Reading a nanobody interface one mutation at a time: the SprT-like domain of Prevotella amnii

The target is the SprT-like domain-containing protein from Prevotella amnii, and the binder is a nanobody. The site poses a mixed chemical problem. One helix offers a greasy stripe (I99, L103, V106, V107) edged by polar and positively charged residues (K98, S102, S105, R110). Beside it, a loop carries F20 and the negatively charged D21, with I19 and Y84 close by. A binder has to bury oily side chains and satisfy charges within the same small area.

Every structure and every binding outcome here is computed, not measured, and only experiments could confirm them.

Target sequence: MIASVSYIEESFKKYNHQIFDDCLPIPVIKLSRAKTRLGQMAYKRKVRLGHIEYYDFRISISTAYDLLQDALDDVIIHEMIHYYIAYKGIRDSSAHGKIFRSLMSVVNTRHGRHVSVSVKQRNLKEMVEP
Starting nanobody: QVQLQESGGGLVQAGGSLRLSCAASGSIIIIYDTGWYRQAPGKQRELLASITVFGRTEYADSVKDRFTISRDNAKNTVYLQINSLKPEDTAVYYCNSGARLSDGSTDDYWGQGTQVTVSS

Predicted structure:
């Protein structure tokens, strides 16, 4: 399947309810043509009254590949974990640091997902439609 | 080592309020699903409220209109706001949570408890 805005929004709402206990507001959803990065979560920050405020959350999903539905959903969930960490102001050791990996483990174990730190190189052949 | 530390207990007049905290310390990367319990002398420990890692809450019927559980994952802390306190709320209050340690292991932890005493 090729990602569409409507599919990503529907999947976001579904997984927000099933996995994230409805804690994530719907972000701005974008499509990209990126071949190396299947998904991205981005946001802006500003200092306000002595604290950091995060805003303008965006999730972008690549249309470069015809993905298996479960693979596309795992990419969406991967970006939702990034979204959660940023939205809650959680500091991590890196982008895919200890917090990300801990939440990914919970998501995979409790919900039977296959979210991974990287979706590049060797795993791509297993993710695309035959 | 103490992995979970309760605080915020004390002596309070009936009708008063307290905020209890359950703070993760040391080697804990993140706390997962967390529950607040209490135990009065000679009674069994009872679950009061629980919160999932992502924030969904559940309450015992006996406290659902007076107690509020919340969490701040940036601080690895879970709170219990206890309002309209009655003498029968007198107990030791405990938190229990799953947690991931810095070495990657996962286990369940209990705090040591904080005393709440409600006088009339």
């Amino acid at each position: 399947m090729i990602a569409s805005v409507s599919y990503i929004e529907e999947s976001f709402k579904k997984y927000n309810h099933q996995i994230f206990d409805d804690c994530l507001p719907i972000p701005v959803i974008k499509l990209s043509r990126a071949k190396t990065r299947l998904g991205q979560m981005a946001y802006k920050r500003k200092v306000r009254l002595g604290h950091i405020e995060y805003y303008d959350f965006r999730i972008s999903i690549s249309t470069a590949y015809d993905l298996l539905q479960d693979a596309l959903d795992d990419v969406i969930i991967h970006e939702m974990i990034h979204y959660y960490i940023a939205y809650k102001g959680i500091r991590d050791s890196s982008a895919h640091g200890k917090i990300f990996r801990s939440l990914m483990s919970v998501v995979n174990t409790r919900h039977g997902r296959h979210v991974s730190v990287s979706v590049k190189q060797r795993n791509l052949k297993e993710m695309v439609e035959p | 080592q103490v992995q979970l530390q309760e605080s915020g207990g004390g002596l309070v007049q009936a009708g008063g309020s307290l905020r209890l905290s359950c703070a993760a310390s040391g080697s804990i990367i993140i706390i997962y699903d967390t529950g607040w319990y209490r135990q009065a002398p000679g009674k069994q420990r009872e679950l009061l409220a629980s919160i999932t890692v992502f924030g969904r809450t559940e309450y015992a019927d006996s406290v659902k209109d007076r107690f509020t559980i919340s969490r701040d994952n940036a601080k690895n802390t879970v709170y219990l706001q206890i309002n309209s306190l009655k003498p029968e709320d007198t107990a030791v209050y405990y938190c229990n949570s799953g947690a991931r340690l810095s070495d990657g292991s996962t286990d369940d932890y209990w705090g040591q408890g904080t005393q709440v005493t409600v006088s009339s």

Residue numbers simply count along each chain shown. In the starting nanobody, CDR2 does much of the work: F54 sits among target I19, F20, D21, Y84 and L103, while T52 and R56 both engage target D21. In CDR1, I29 lies against target K98 and I99, and D33 forms a salt bridge with target R110. In CDR3, R100 hydrogen-bonds to target S102. Each mutant below is compared with the running best, which at first is this starting design.

Q: The first mutant combines V53L in CDR2 with T106S in CDR3. V53 makes a hydrogen bond to target Y84 through its backbone, and T106 has no steady contact with the target. Is the V53L, T106S variant predicted to be the better binder here?

A: Yes, it is predicted better, and it becomes the running best. L53 keeps the backbone hydrogen bond and now also rests against target L103. The larger apolar side chain probably suits this greasy spot, though T106S comes along and the two effects are not separated. S106 still touches nothing steadily.

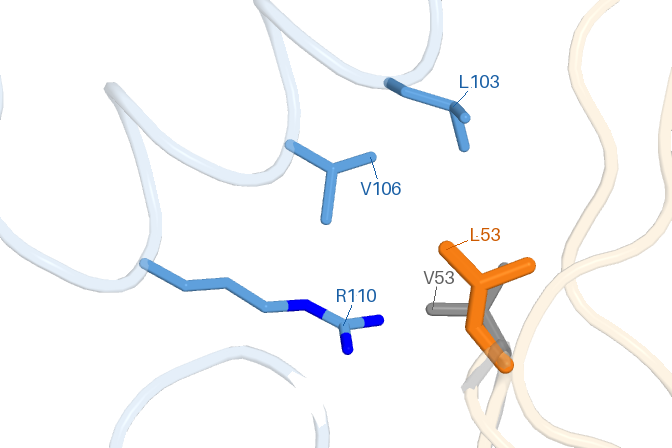
Close-up of V53L near target L103, V106 and R110, with the old side chain in gray, the new one in orange and the target's residues in blue. Only one of the repeated predictions is pictured each time, with dashes for its possible hydrogen bonds; the description keeps to bonds found in a majority of the models.

Q: The next mutant changes two CDR2 neighbors, L53F and F54T. L53 covers target L103, and F54 fills the pocket lined by target I19, F20, D21 and Y84. Tell me whether the L53F, F54T variant is predicted to gain or lose affinity for the target.

A: It is predicted to lose affinity, by a wide margin, so the running best stays. The model gives no reliable placement for this variant, so its new contacts cannot be read. One plausible cause is that threonine is too small and too polar to replace a buried phenylalanine, but L53F could share the blame.

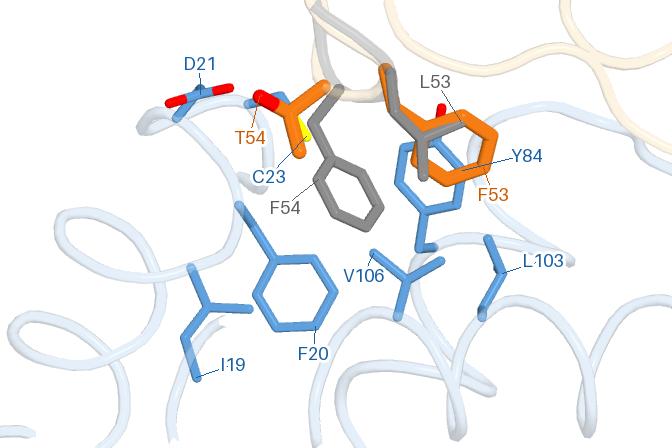
Close-up of L53F and F54T, with the variant laid onto the earlier design's pose, near target I19, F20, D21, C23, Y84, L103 and V106.

Q: Now two CDR1 mutations, I30V and Y32F. I30 makes only slight contact with target I99, S102 and L103, while Y32 lies against target V106. I'm tempted to drop I30V, Y32F from the panel. Would that mean missing a better predicted binder?

A: No, it is predicted to bind about the same, and the running best stays. V30 rests on target I99 and F32 still covers target V106, while binder R100 loses its hydrogen bond to target S102. Both swaps preserve apolar contact, which may be why so little changes.

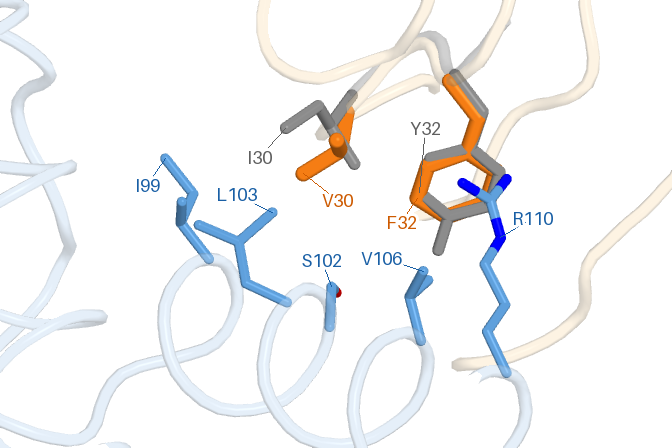
Close-up of I30V and Y32F near target I99, S102, L103, V106 and R110.

Q: R100K swaps one positive charge for another in CDR3. R100 hydrogen-bonds to target S102 and S105 and lies against S102. Which better describes the R100K variant: a stronger predicted binder than the running best, or a weaker one?

A: A weaker one, by prediction, so R100 stays. K100 makes only a faint contact with target S102, and both hydrogen bonds are gone. Charge alone does not seem to be enough; arginine can form more hydrogen bonds than lysine, which likely matters beside two serines.

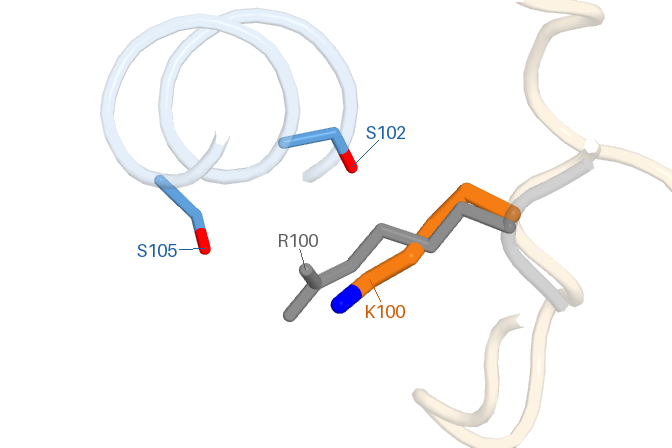
Close-up of R100K near target S102 and S105.

Q: I29V trims a single carbon from a CDR1 side chain that lies against target K98. Is the I29V variant predicted to be the better binder here?

A: No, it is predicted comparable, and the running best keeps I29. V29 still lies against target K98. Elsewhere, L53 picks up target V106 and the framework residue A74 picks up target I90, yet the prediction barely moves. Valine and isoleucine are probably similar enough in size and polarity to stand in for each other.

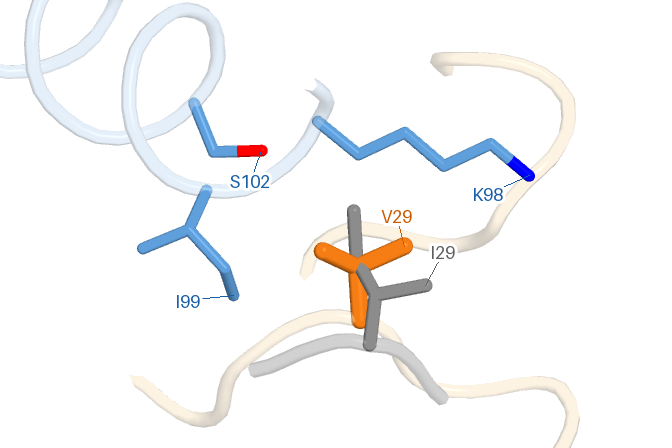
Close-up of I29V near target K98, I99 and S102.

Q: G55I puts a bulky, branched side chain where CDR2 has none. G55 just grazes target D21. Tell me whether the G55I variant is predicted to gain or lose affinity for the target.

A: It is predicted to lose affinity, and heavily, so G55 stays. No trustworthy placement comes out of the model, so there are no new contacts to describe. The likely problem is bulk: isoleucine needs room that glycine does not, and its oily surface has little to offer a charged aspartate.

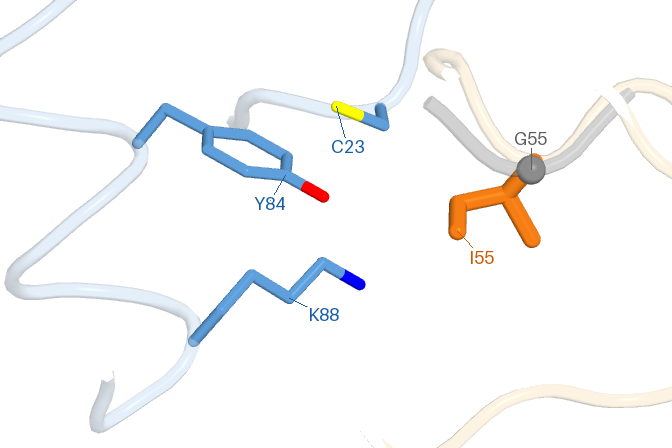
Close-up of G55I, with the variant laid onto the earlier design's pose, near target C23, Y84 and K88.

Q: A99R places a long, charged side chain in CDR3, right next to R100. A99 itself has no steady contact with the target. I'm tempted to drop A99R from the panel. Would that mean missing a better predicted binder?

A: No, drop it; predicted binding falls sharply, and the running best stays. R99 does gain a contact, lying against target V106, but its neighbor R100 loses its contact with target S102 and its hydrogen bonds to target S102 and S105. The large new side chain probably disturbs an arrangement that the small alanine permits.

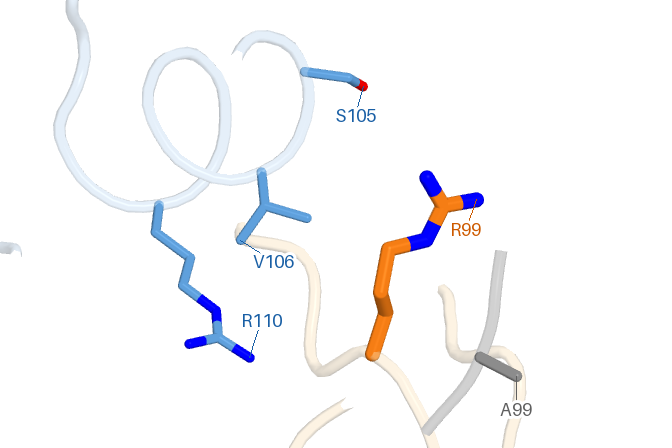
Close-up of A99R, with the old binder laid onto the new pose, near target S105, V106 and R110.

Q: Two CDR3 mutations come together next, R100Y and S102L. R100 holds target S102 and S105 by hydrogen bonds, and the binder's own S102 lightly touches target K98. Which better describes the R100Y, S102L variant: a stronger predicted binder than the running best, or a weaker one?

A: A much weaker one, by prediction, and the running best is unchanged. The variant has no dependable modelled position, so its contacts stay unknown. Tyrosine lacks arginine's charge and much of its hydrogen-bonding capacity, which may hurt here, but the pair does not show how much S102L contributes.

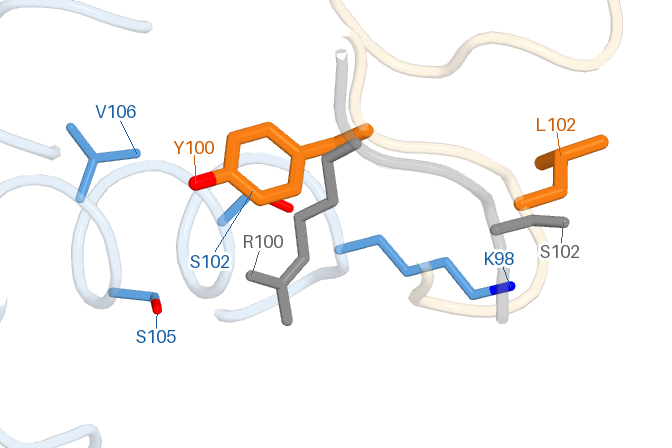
Close-up of R100Y and S102L near target K98, S102, S105 and V106.

Q: S102D changes that same binder serine by itself, giving it a negative charge. The serine lightly touches target K98. Is the S102D variant predicted to be the better binder here?

A: Yes, it is predicted better, and D102 joins the running best. The listed contact hardly changes: D102 also touches target K98 only lightly. A negative charge near a positive lysine is a reasonable explanation, even though the model shows no salt bridge between them.

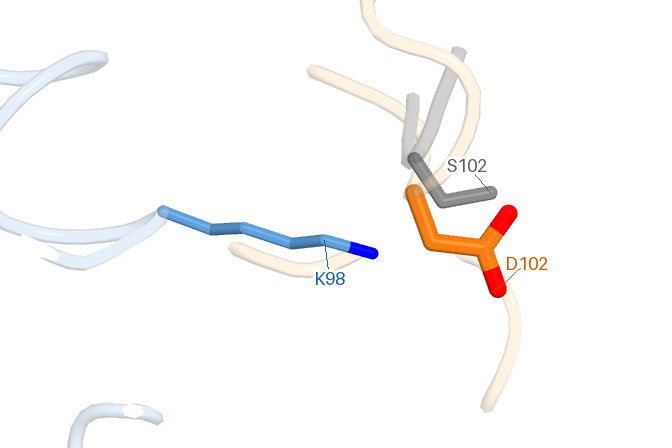
Close-up of S102D near target K98.

Q: The next mutant returns to CDR1 with I28V and Y32L. I28 has no steady contact with the target, and Y32 lies against target V106. Tell me whether the I28V, Y32L variant is predicted to gain or lose affinity for the target.

A: It is predicted to gain affinity, and both mutations enter the running best. The contacts do not explain why: V28 still touches nothing steadily, and L32 makes only light contact with target V106 and R110. Nor can the gain be assigned to either mutation alone.

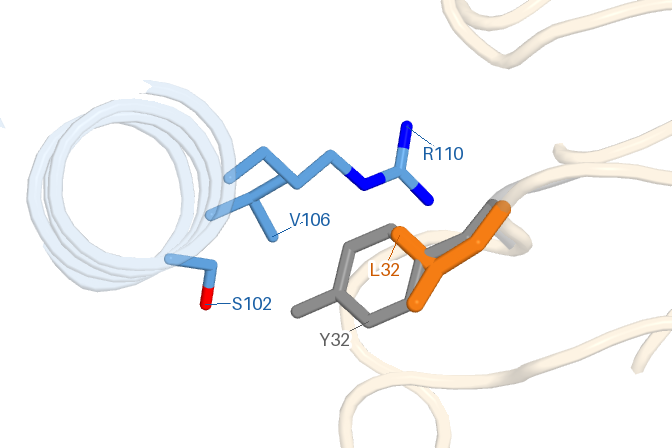
Close-up of Y32L near target S102, V106 and R110.

Q: I29V comes back, now on the updated running best, where I29 lies against target K98 and I99. I'm tempted to drop I29V from the panel. Would that mean missing a better predicted binder?

A: No, it is again predicted to bind about the same, so I29 stays. V29 keeps both contacts, with target K98 and I99. The repeat supports the earlier reading that a modest, branched apolar side chain is what counts here, whichever of the two it is.

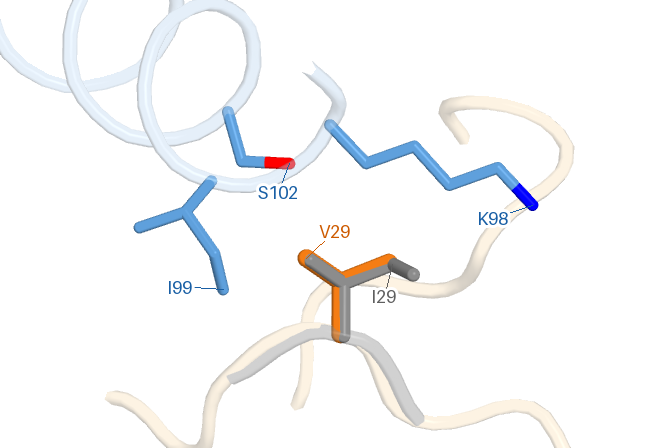
Close-up of I29V on the updated design, near target K98, I99 and S102.

Q: L32I and L53V each exchange a leucine for a branched relative. L32 lightly touches target V106 and R110, and L53 lies against target L103. Which better describes the L32I, L53V variant: a stronger predicted binder than the running best, or a weaker one?

A: A far weaker one, by prediction, and both leucines stay. I32 keeps the same light contacts. V53 has a backbone hydrogen bond to target Y84 but no longer covers target L103, while F54 adds target V107. The lost apolar contact at position 53 may contribute, though it seems a small change for so large a drop, and the two mutations are not separated.

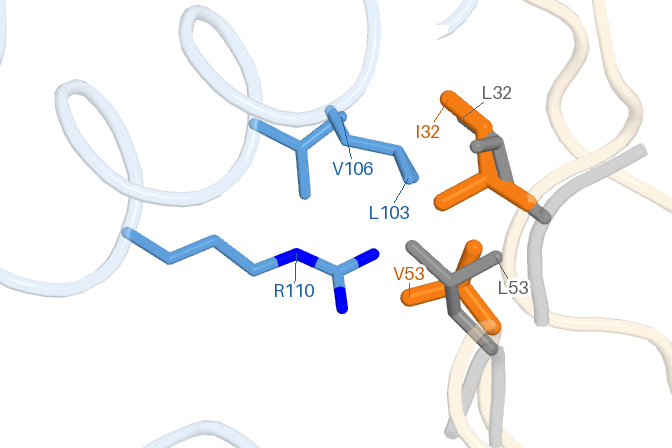
Close-up of L32I and L53V near target L103, V106 and R110.

Q: I29Y replaces the CDR1 isoleucine, which lies against target K98 and I99, with a large aromatic residue carrying a hydroxyl. Is the I29Y variant predicted to be the better binder here?

A: No, it is predicted far worse, and I29 remains. The model does not settle on a believable placement, so the new contacts are unknown. Since valine is tolerated at this position, the likely trouble is tyrosine's size, perhaps along with its polar hydroxyl.

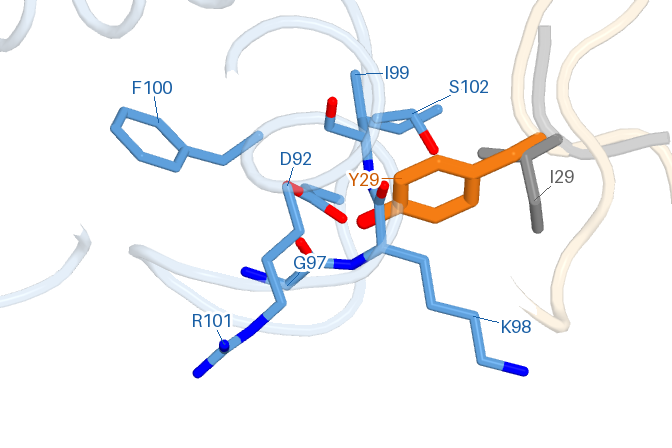
Close-up of I29Y, with the variant laid onto the earlier design's pose, near target D92, G97, K98, I99, F100, R101 and S102.

Q: T52R puts a positive charge in CDR2, where T52 hydrogen-bonds to target D21. Tell me whether the T52R variant is predicted to gain or lose affinity for the target.

A: It is predicted to gain affinity, and R52 joins the running best. R52 forms a salt bridge with target D21. Binder R56 gives up its own salt bridge to D21 but makes a backbone hydrogen bond to it instead, and F54 adds target V107. Pairing a positive side chain with the aspartate is the likely benefit.

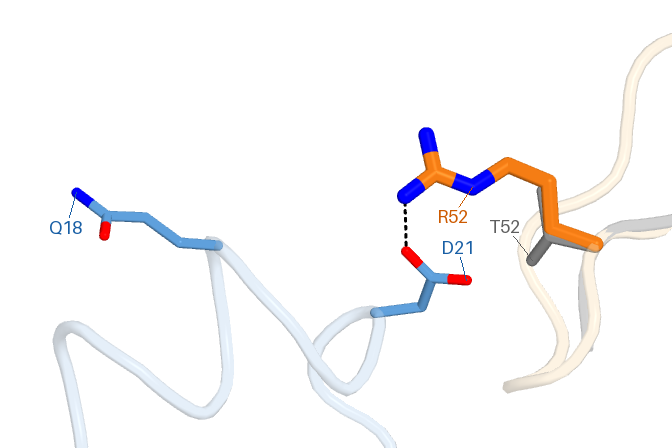
Close-up of T52R near target Q18 and D21.

Q: The last mutant joins R52N and F54W. R52 holds target D21 by a salt bridge, and F54 touches target I19, F20, D21, Y84, L103 and V107. I'm tempted to drop R52N, F54W from the panel. Would that mean missing a better predicted binder?

A: No, drop it; predicted binding declines steeply, and the running best stands. N52 keeps only a hydrogen bond to target D21. W54 holds most of the apolar contacts and hydrogen-bonds to the backbone of target I19, but loses D21. L53 gains a backbone hydrogen bond to target Y84, while R56 loses its own to D21 and A74 leaves target I90. Losing the charge pair probably hurts, and the bulkier tryptophan may too; the pair does not say which matters more.

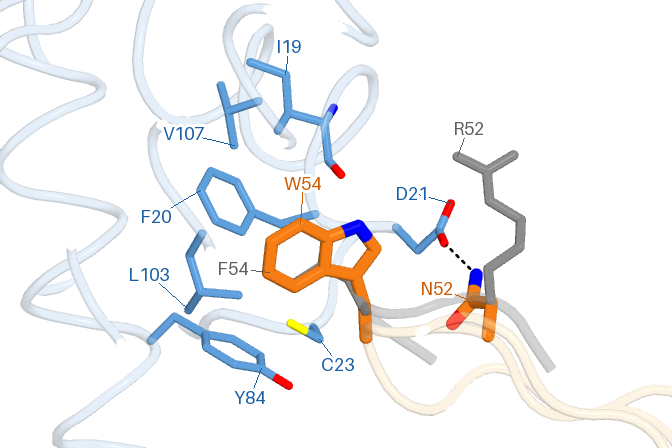
Close-up of R52N and F54W near target I19, F20, D21, C23, Y84, L103 and V107.

The overall best is therefore the T52R mutant, which carries V53L, T106S, S102D, I28V, Y32L and T52R relative to the start. It is predicted to bind far better than the starting design, with a confidently modelled interface.

Final nanobody: QVQLQESGGGLVQAGGSLRLSCAASGSVIIILDTGWYRQAPGKQRELLASIRLFGRTEYADSVKDRFTISRDNAKNTVYLQINSLKPEDTAVYYCNSGARLDDGSSDDYWGQGTQVTVSS

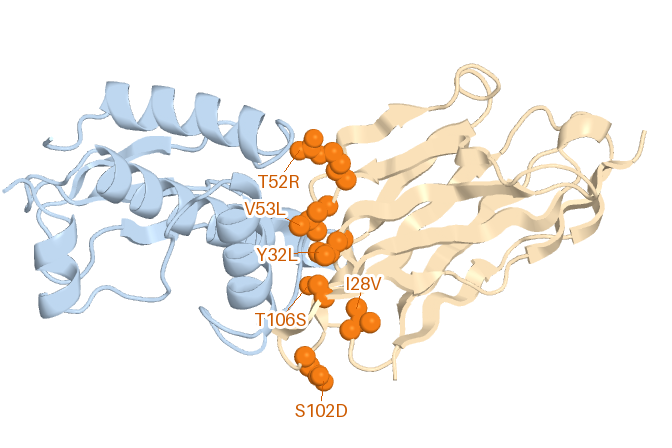
The whole final complex, with the target in pale blue, the binder in pale orange and the side chains that differ from the start shown as orange spheres.

What does this target want from a binder? The predictions favor an oily center with well-placed charges around it. At position 54, phenylalanine serves the pocket around target I19, F20, Y84 and L103; threonine and tryptophan both appear in much weaker variants, though never alone. At 53, leucine looks preferable to valine beside target L103, again only from paired mutations. At 29, isoleucine or valine suits target K98 and I99, and tyrosine does not.

Around that center, the predictions favor arginine at 52 to pair with target D21, and arginine rather than lysine at 100 to reach target S102 and S105. Aspartate at 102 is favored near target K98. Leucine at 32 arrives in a better variant together with I28V, so its own value remains open. D33, which pairs with target R110, and R56, which meets target D21, are never varied, so keeping them is the cautious choice.

What to avoid is mostly bulk in tight places: the predictions favor leaving glycine at 55 and a small alanine at 99, where a new contact does not make up for disturbing R100.